# A nanobody against a bacterial metal-sensitive regulator

The target is a metal-sensitive transcriptional regulator from bacteria. The site spans its helices from K72 to T109, including the loop residue P90.

Target sequence: MNRGATAARDGFGPGAHAAGVDPGIKAANLKHLKRIEGQVRGIAAMIEEDRYCADIIQQCAAVQESLRSVAKNLYRNHLQHCAVRSMHDPGPERDRMIEELLELSNRLTR

Starting nanobody: QVQLVETGGGLVQPGGSLRLSCTASGFTGNIILMTWYRQAPGKQRELVAVIVSVVDWTNYTDSVRGRFTISRDNTKNMVYLQMNSLKPEDTAVYYCNVNGSSSWGQGTQVTVSS

In silico complex, binder last:
């Protein structure tokens, strides 16, 4: 009896948790999010001060790019810890993982 | 209809180098996942290298790690495999694949022998 091929692959479905997490990626993302919190508070202050709307929109764009970086790091973690094993073994699990990667990639580039 | 064309194979001495190219055409949507596989006579097709374009992530089977490098040119829908320090065990027909497609090209033969 071999070990189940999916024993280390939690992370499907709502409320799931990651099967593996790179500590460096996690730490970098949390640091990014702390900075993003400050940026969002800064945007709120600019609105309260009736700052020029183009300046506020530029800051919104900066926050969006920062969030995209966080999302790309999560994608890298997913590849490192979930996707590699699925790619070696042909079958429905590999096909599902490939479709997931394609969908996530499209969301990252919108 | 998806078409994959592999080129760059040939006969090379052990320790030599080759660069394989793969052109994908007839594809709809973005090319995100690009892979190289190889198949030696009498064996099943095996994964060699993978690249995921959106984050520039690569991975390799253990037997080629450090010797082969996968890369891409997204503007031309091309993927490459630089093969260095070639060994007789690398002898195979090499195939590329995009996005896990069920379509395959004819492959390109790599032969490593004295």
């Amino acid at each position: 009896m071999n070990r189940g091929a999916t024993a280390a692959r939690d992370g499907f479905g709502p409320g799931a948790h990651a099967a593996g997490v790179d500590p460096g990626i996690k730490a970098a993302n949390l640091k990014h999010l702390k900075r993003i919190e400050g940026q969002v508070r800064g945007i709120a202050a600019m609105i309260e001060e009736d700052r020029y709307c183009a300046d506020i929109i530029q800051q919104c764009a900066a926050v969006q790019e920062s969030l995209r970086s966080v999302a790309k790091n999560l994608y890298r973690n997913h590849l490192q810890h979930c996707a590699v094993r699925s790619m070696h073994d042909p079958g429905p699990e590999r096909d599902r993982m490939i479709e997931e990667l394609l969908e996530l990639s499209n969301r990252l580039t919108r | 209809q998806v078409q994959l064309v592999e080129t760059g194979g040939g006969l090379v001495q052990p320790g030599g180098s080759l660069r394989l190219s793969c052109t994908a055409s007839g594809f709809t949507g973005n090319i995100i996942l690009m892979t190289w596989y190889r198949q030696a006579p009498g064996k099943q097709r095996e994964l060699v290298a993978v690249i995921v374009s959106v984050v520039d992530w690569t991975n390799y089977t253990d037997s080629v790690r450090g010797r082969f490098t996968i890369s891409r040119d997204n503007t031309k829908n091309m993927v490459y495999l630089q093969m260095n320090s070639l060994k007789p065990e690398d002898t195979a027909v090499y195939y590329c694949n995009v996005n896990g497609s069920s379509s395959w090209g004819q492959g390109t033969q790599v032969t490593v022998s004295s």

All structures and outcomes here are computed, not measured. Numbering runs sequentially along each chain, without an antibody scheme. Every replacement is in the binder, and each mutant is compared with its parent, the best design so far.

## CDR3 beside the target helix

Binder N99 rests against target L102. Would you expect N99D to loosen the binder's hold?

Prediction: No, the hold is about the same, and the parent stays. Aspartate, similar in size, keeps that contact, while binder L33 loses touch with target M87.

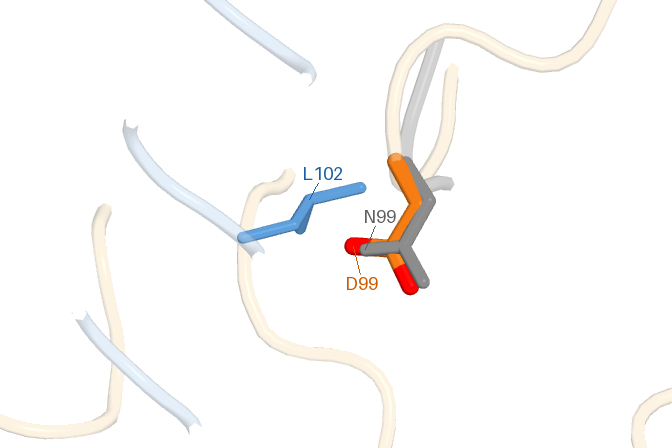
N99D beside target L102, with the old side chain gray, the new one orange and the target blue. Here and below, any dashes link polar atoms that lie close in one sampled model; the text goes by what most predictions agree on, which may be fewer bonds.

Is N99R, at that same contact with target L102, an improvement?

Prediction: No, it is a step backward. The mutant's placement becomes uncertain, perhaps because arginine is too long for this spot.

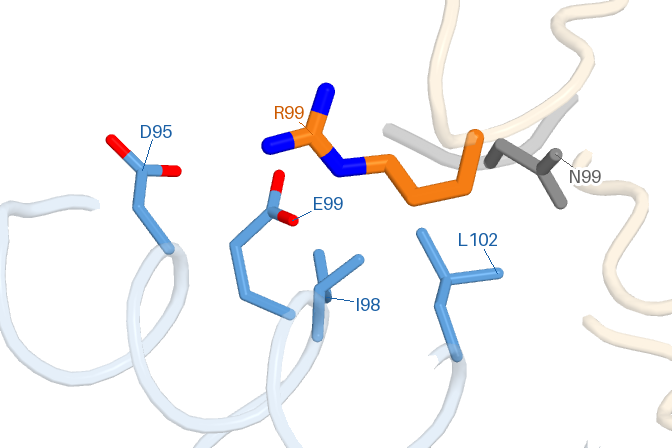
N99R with target D95, I98, E99 and L102.

## CDR1 and CDR2 across the helical face

Binder V55 lies against target K72, Y75 and R76. What does V55H do to affinity?

Prediction: It lowers it sharply, and no reliable binding arrangement emerges. A larger, polar ring may fit poorly between the tyrosine and the two basic side chains.

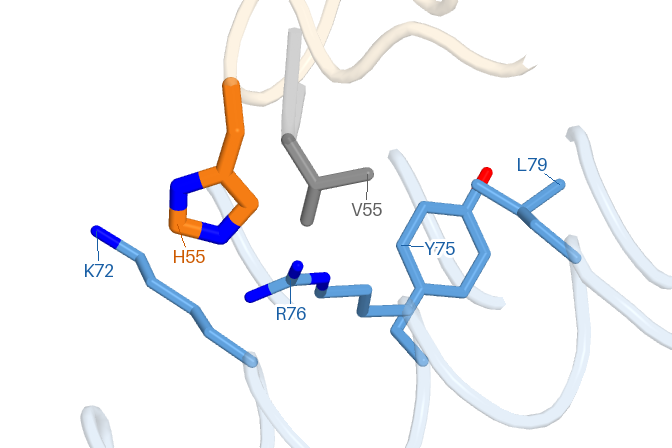
V55H with target K72, Y75, R76 and L79.

Binder L33 touches target M87 and I98, while binder V52 meets target Y75 and L79. Would you expect L33F/V52L to destabilise the complex?

Prediction: Yes, severely, leaving its geometry unclear. Both replacements are hydrophobic but larger, so crowding is plausible, though neither can be blamed alone.

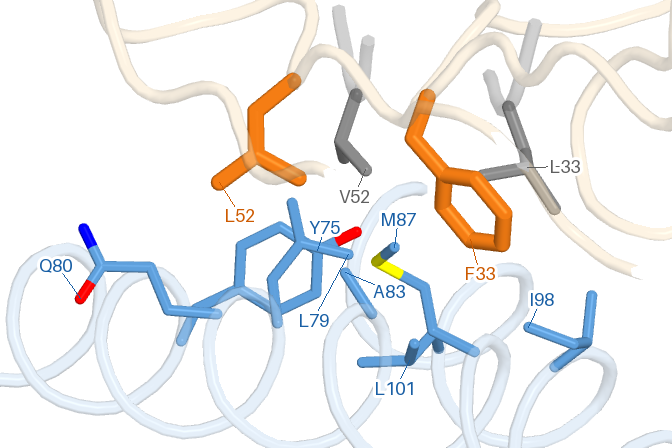
L33F/V52L with nearby target residues, including Y75, L79, M87 and I98.

Binder I32 contacts target L102 and S105, next to binder L33 on target M87 and I98. Would you expect I32P/L33K to loosen the hold?

Prediction: Yes, greatly, and the binder finds no dependable position. Proline could distort CDR1, lysine could put a charge among nonpolar groups, or both.

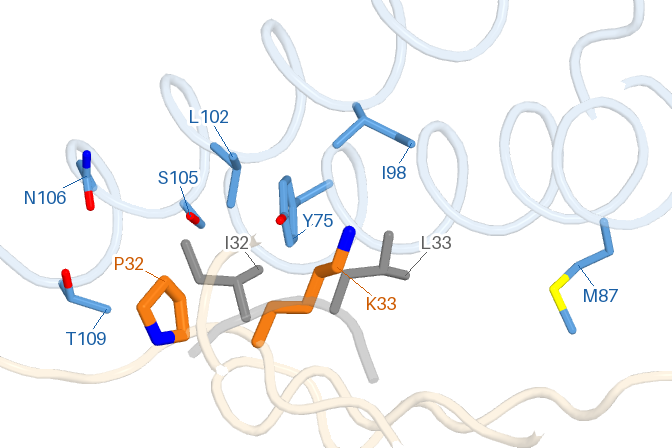
I32P/L33K with nearby target residues, including M87, I98, L102 and S105.

Binder V54 sits against target Y75, S105 and L108, and binder V55 against target K72, Y75 and R76. Is V54W/V55D an improvement?

Prediction: No, it is a long step backward, with no trustworthy arrangement. Aspartate might seem suited to the basic neighbours, but the pair adds much bulk and removes a nonpolar contact, and either could be costly.

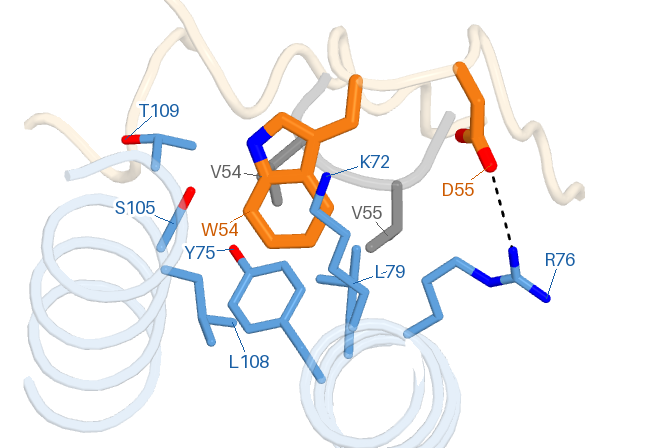
V54W/V55D with nearby target residues, including K72, Y75, R76 and L108.

Binder V50, in CDR2, touches target M87. What does V50T do to affinity?

Prediction: Nothing meaningful, so the parent stays. Threonine keeps the contact, probably because it shares valine's branched shape.

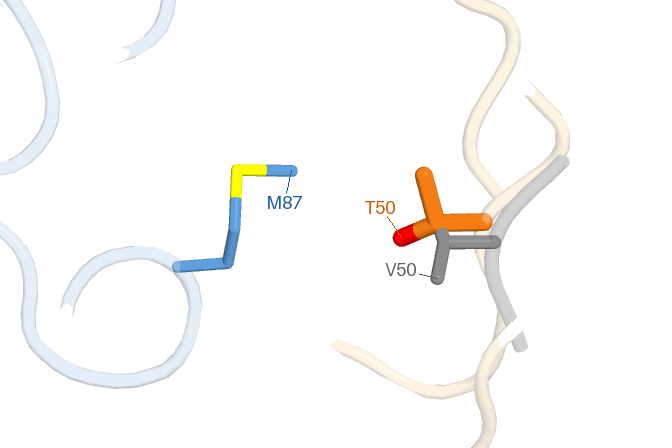
V50T beside target M87.

Would you expect I32L, where the binder meets target L102 and S105, to destabilise the complex?

Prediction: No, stability likely stays the same, and the replacement is not kept. The binder shifts, with leucine touching target S105 and N106. Binder L33 trades target M87 for L101, binder L47 reaches target R94, and binder V54 reaches target T109. These gains and losses seem to cancel.

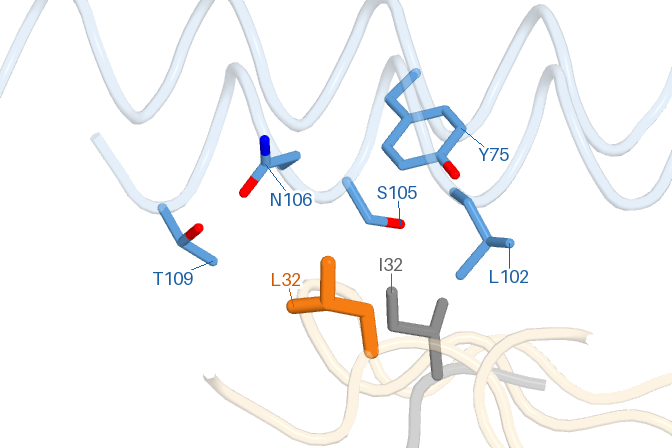
I32L with target Y75, L102, S105, N106 and T109.

Binder L33 lies on target M87 and I98. Would you expect L33D to loosen the hold?

Prediction: Yes, drastically, and the binding mode becomes uncertain. This single replacement suggests that the hydrophobic patch cannot accommodate a short, charged side chain.

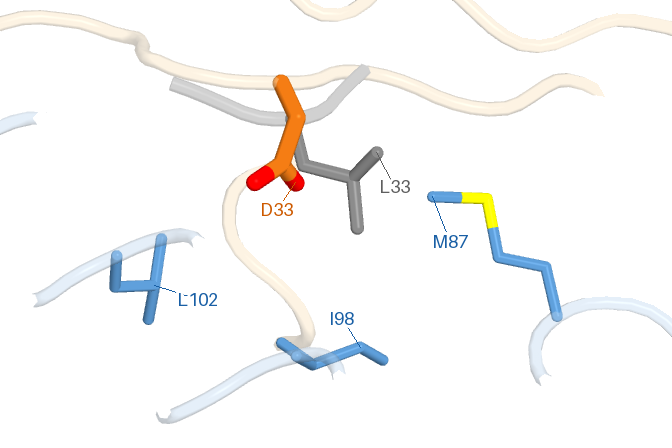
L33D, laid onto the parent's pose, with target M87, I98 and L102.

## The CDR2 edge and CDR3

Binder N59 contacts target V84, while binder S101 in CDR3 has no steady partner. Is N59G/S101V an improvement?

Prediction: Yes, and this mutant becomes the parent. Glycine only grazes target V84, and the new valine has no lasting target contact. Framework contacts appear: binder Y37 with target R94, binder E46 with target H88, and binder L47 with target V84, which binder W57 leaves. Removing the asparagine side chain may let the framework approach, but the two replacements cannot be separated.

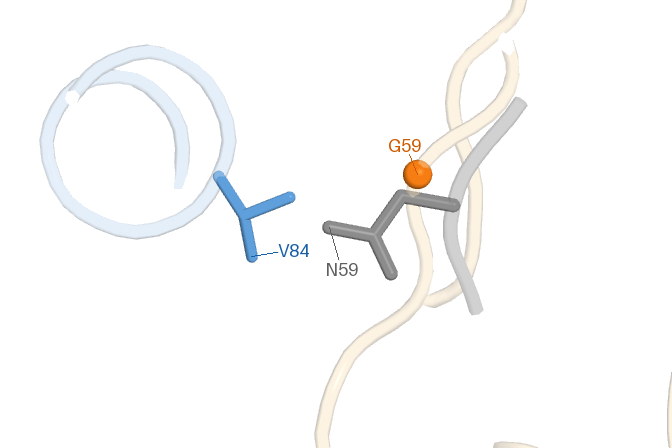
N59G beside target V84.

Binder N99 still touches target L102. What does N99D do to affinity in this parent?

Prediction: It raises it, and N99D is carried forward. Aspartate keeps its contact. Hydrogen bonds form from the binder R45 backbone to target R94 and from binder T61 to target H88. Binder L33 loses target M87, and the binder V55 backbone loses its hydrogen bond to target R76.

The same replacement was neutral earlier, so its value appears to depend on N59G/S101V. The local contact does not explain the gain.

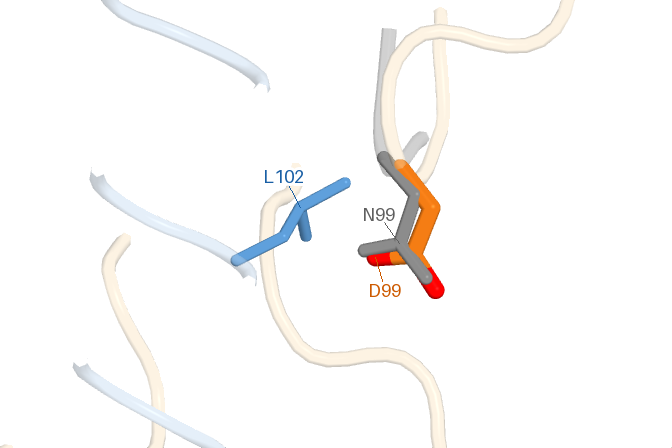
N99D beside target L102.

## In and around the hydrophobic patch

Binder V52 nestles against target Y75 and L79. Would you expect V52N to destabilise the complex?

Prediction: Yes, strongly. Asparagine keeps both contacts and adds a hydrogen bond to target Y75, and the binder V55 backbone regains its bond to target R76. Binder Y37 swaps packing for a hydrogen bond with target R94, binder Q44 leaves target P90, and binder R45 loses its backbone bond to target R94. The new bonds probably cannot repay burying a polar amide and disturbing the framework.

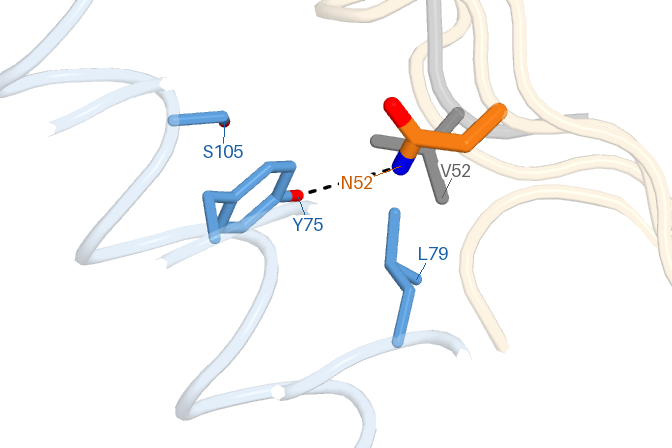
V52N with target Y75, L79 and S105.

Binder L33 now touches target I98, and binder W57 covers target L79, Q80 and A83. Would you expect L33W/W57T to loosen the hold?

Prediction: Yes, greatly, with no convincing placement. Tryptophan may crowd position 33, while threonine gives up a broad aromatic surface. Either could be responsible.

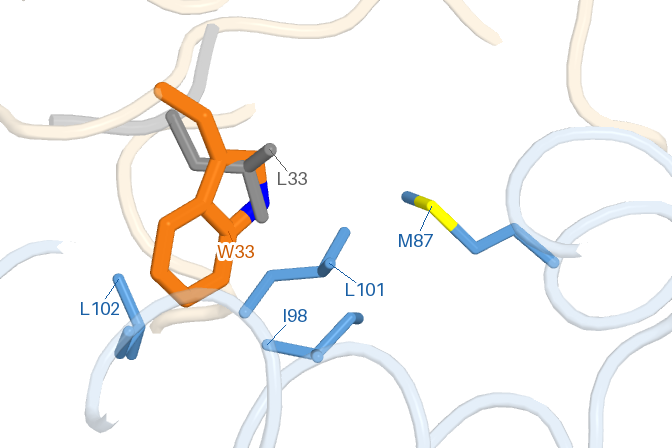
L33W, laid onto the parent's pose, with target M87, I98, L101 and L102.

Binder N30, in CDR1, makes no steady target contact. Is N30S an improvement?

Prediction: No, it is on par, and the parent stays. Serine also has no lasting partner, which probably explains the indifference.

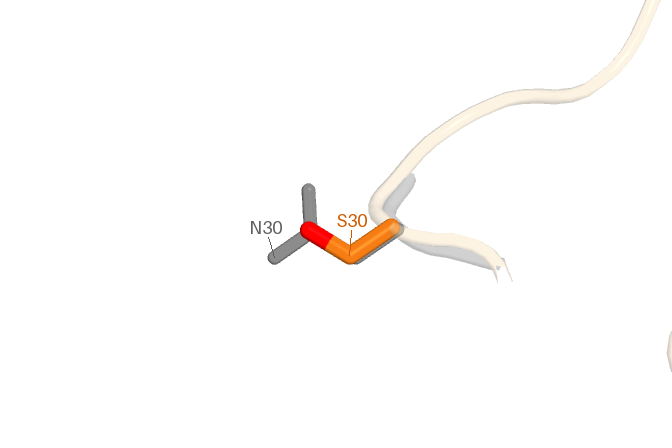
N30S, with no target residue close enough to draw.

Binder V50 touches target M87, and binder V54 touches target Y75, S105 and L108. What does V50S/V54R do to affinity?

Prediction: It lowers it steeply, leaving the arrangement unresolved. Serine lacks the branching shared by valine and threonine, and arginine brings length and charge to a largely nonpolar spot. Their separate effects are unknown.

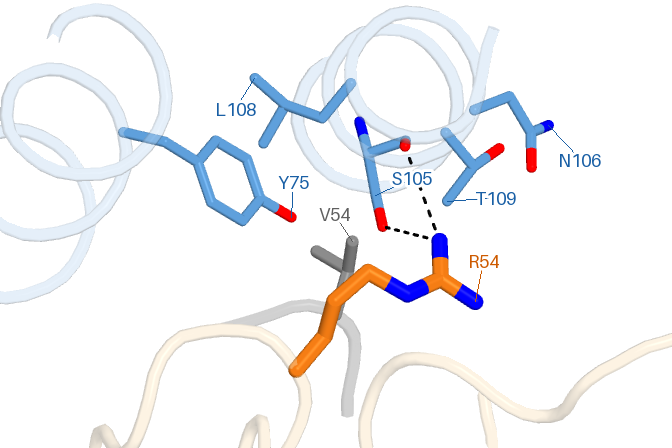
V54R with target Y75, S105, N106, L108 and T109.

Binder I32 still meets target L102 and S105. Would you expect I32M to destabilise the complex?

Prediction: No, the complex is likely stabilised, and I32M is kept. Methionine retains both contacts and reaches target N106, while binder L33 gains target L102. Its flexible chain may span what isoleucine and leucine each covered only partly, though leucine was tried in an earlier parent.

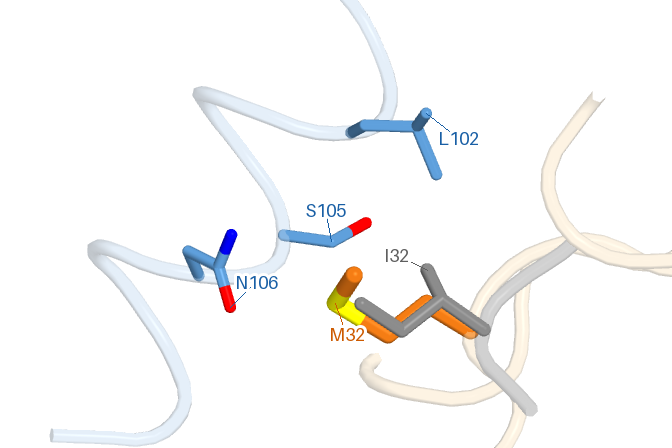
I32M with target L102, S105 and N106.

## What this target wants

The best design carries I32M/N59G/N99D/S101V and is predicted to bind far better than the starting nanobody, with a confidently modelled interface.

Final sequence: QVQLVETGGGLVQPGGSLRLSCTASGFTGNIMLMTWYRQAPGKQRELVAVIVSVVDWTGYTDSVRGRFTISRDNTKNMVYLQMNSLKPEDTAVYYCNVDGVSSWGQGTQVTVSS

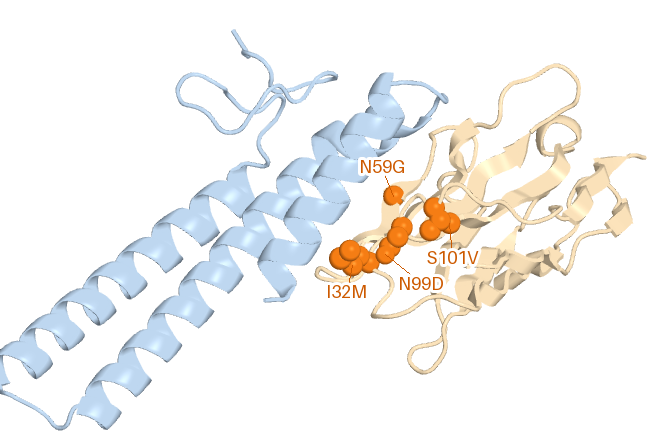
The final complex, with the target pale blue, the binder pale orange and side chains that differ from the start as orange spheres.

The predictions favor a closely fitted hydrophobic centre. In CDR1, they favor flexible methionine at 32 along target L102, S105 and N106, and leucine at 33 against target I98 and L102. In CDR2, they favor keeping the compact valines at 52, 54 and 55 around target Y75, and the broad ring of W57 over target L79, Q80 and A83. The evidence for binder V54 and W57 comes only from paired replacements. Binder position 50 accepts valine or threonine against target M87.

Beside that centre, the binder's framework (Y37, Q44 to L47, and T61) supplies packing and hydrogen bonds around target H88, P90 and R94. The predictions favor N59G/S101V as a pair and, with it, a short aspartate at binder position 99.

They disfavor aspartate at binder position 33, asparagine at 52, histidine at 55 and arginine at 99. Every pair that adds bulk or charge to the centre also fares badly, and even a new hydrogen bond there need not improve predicted binding.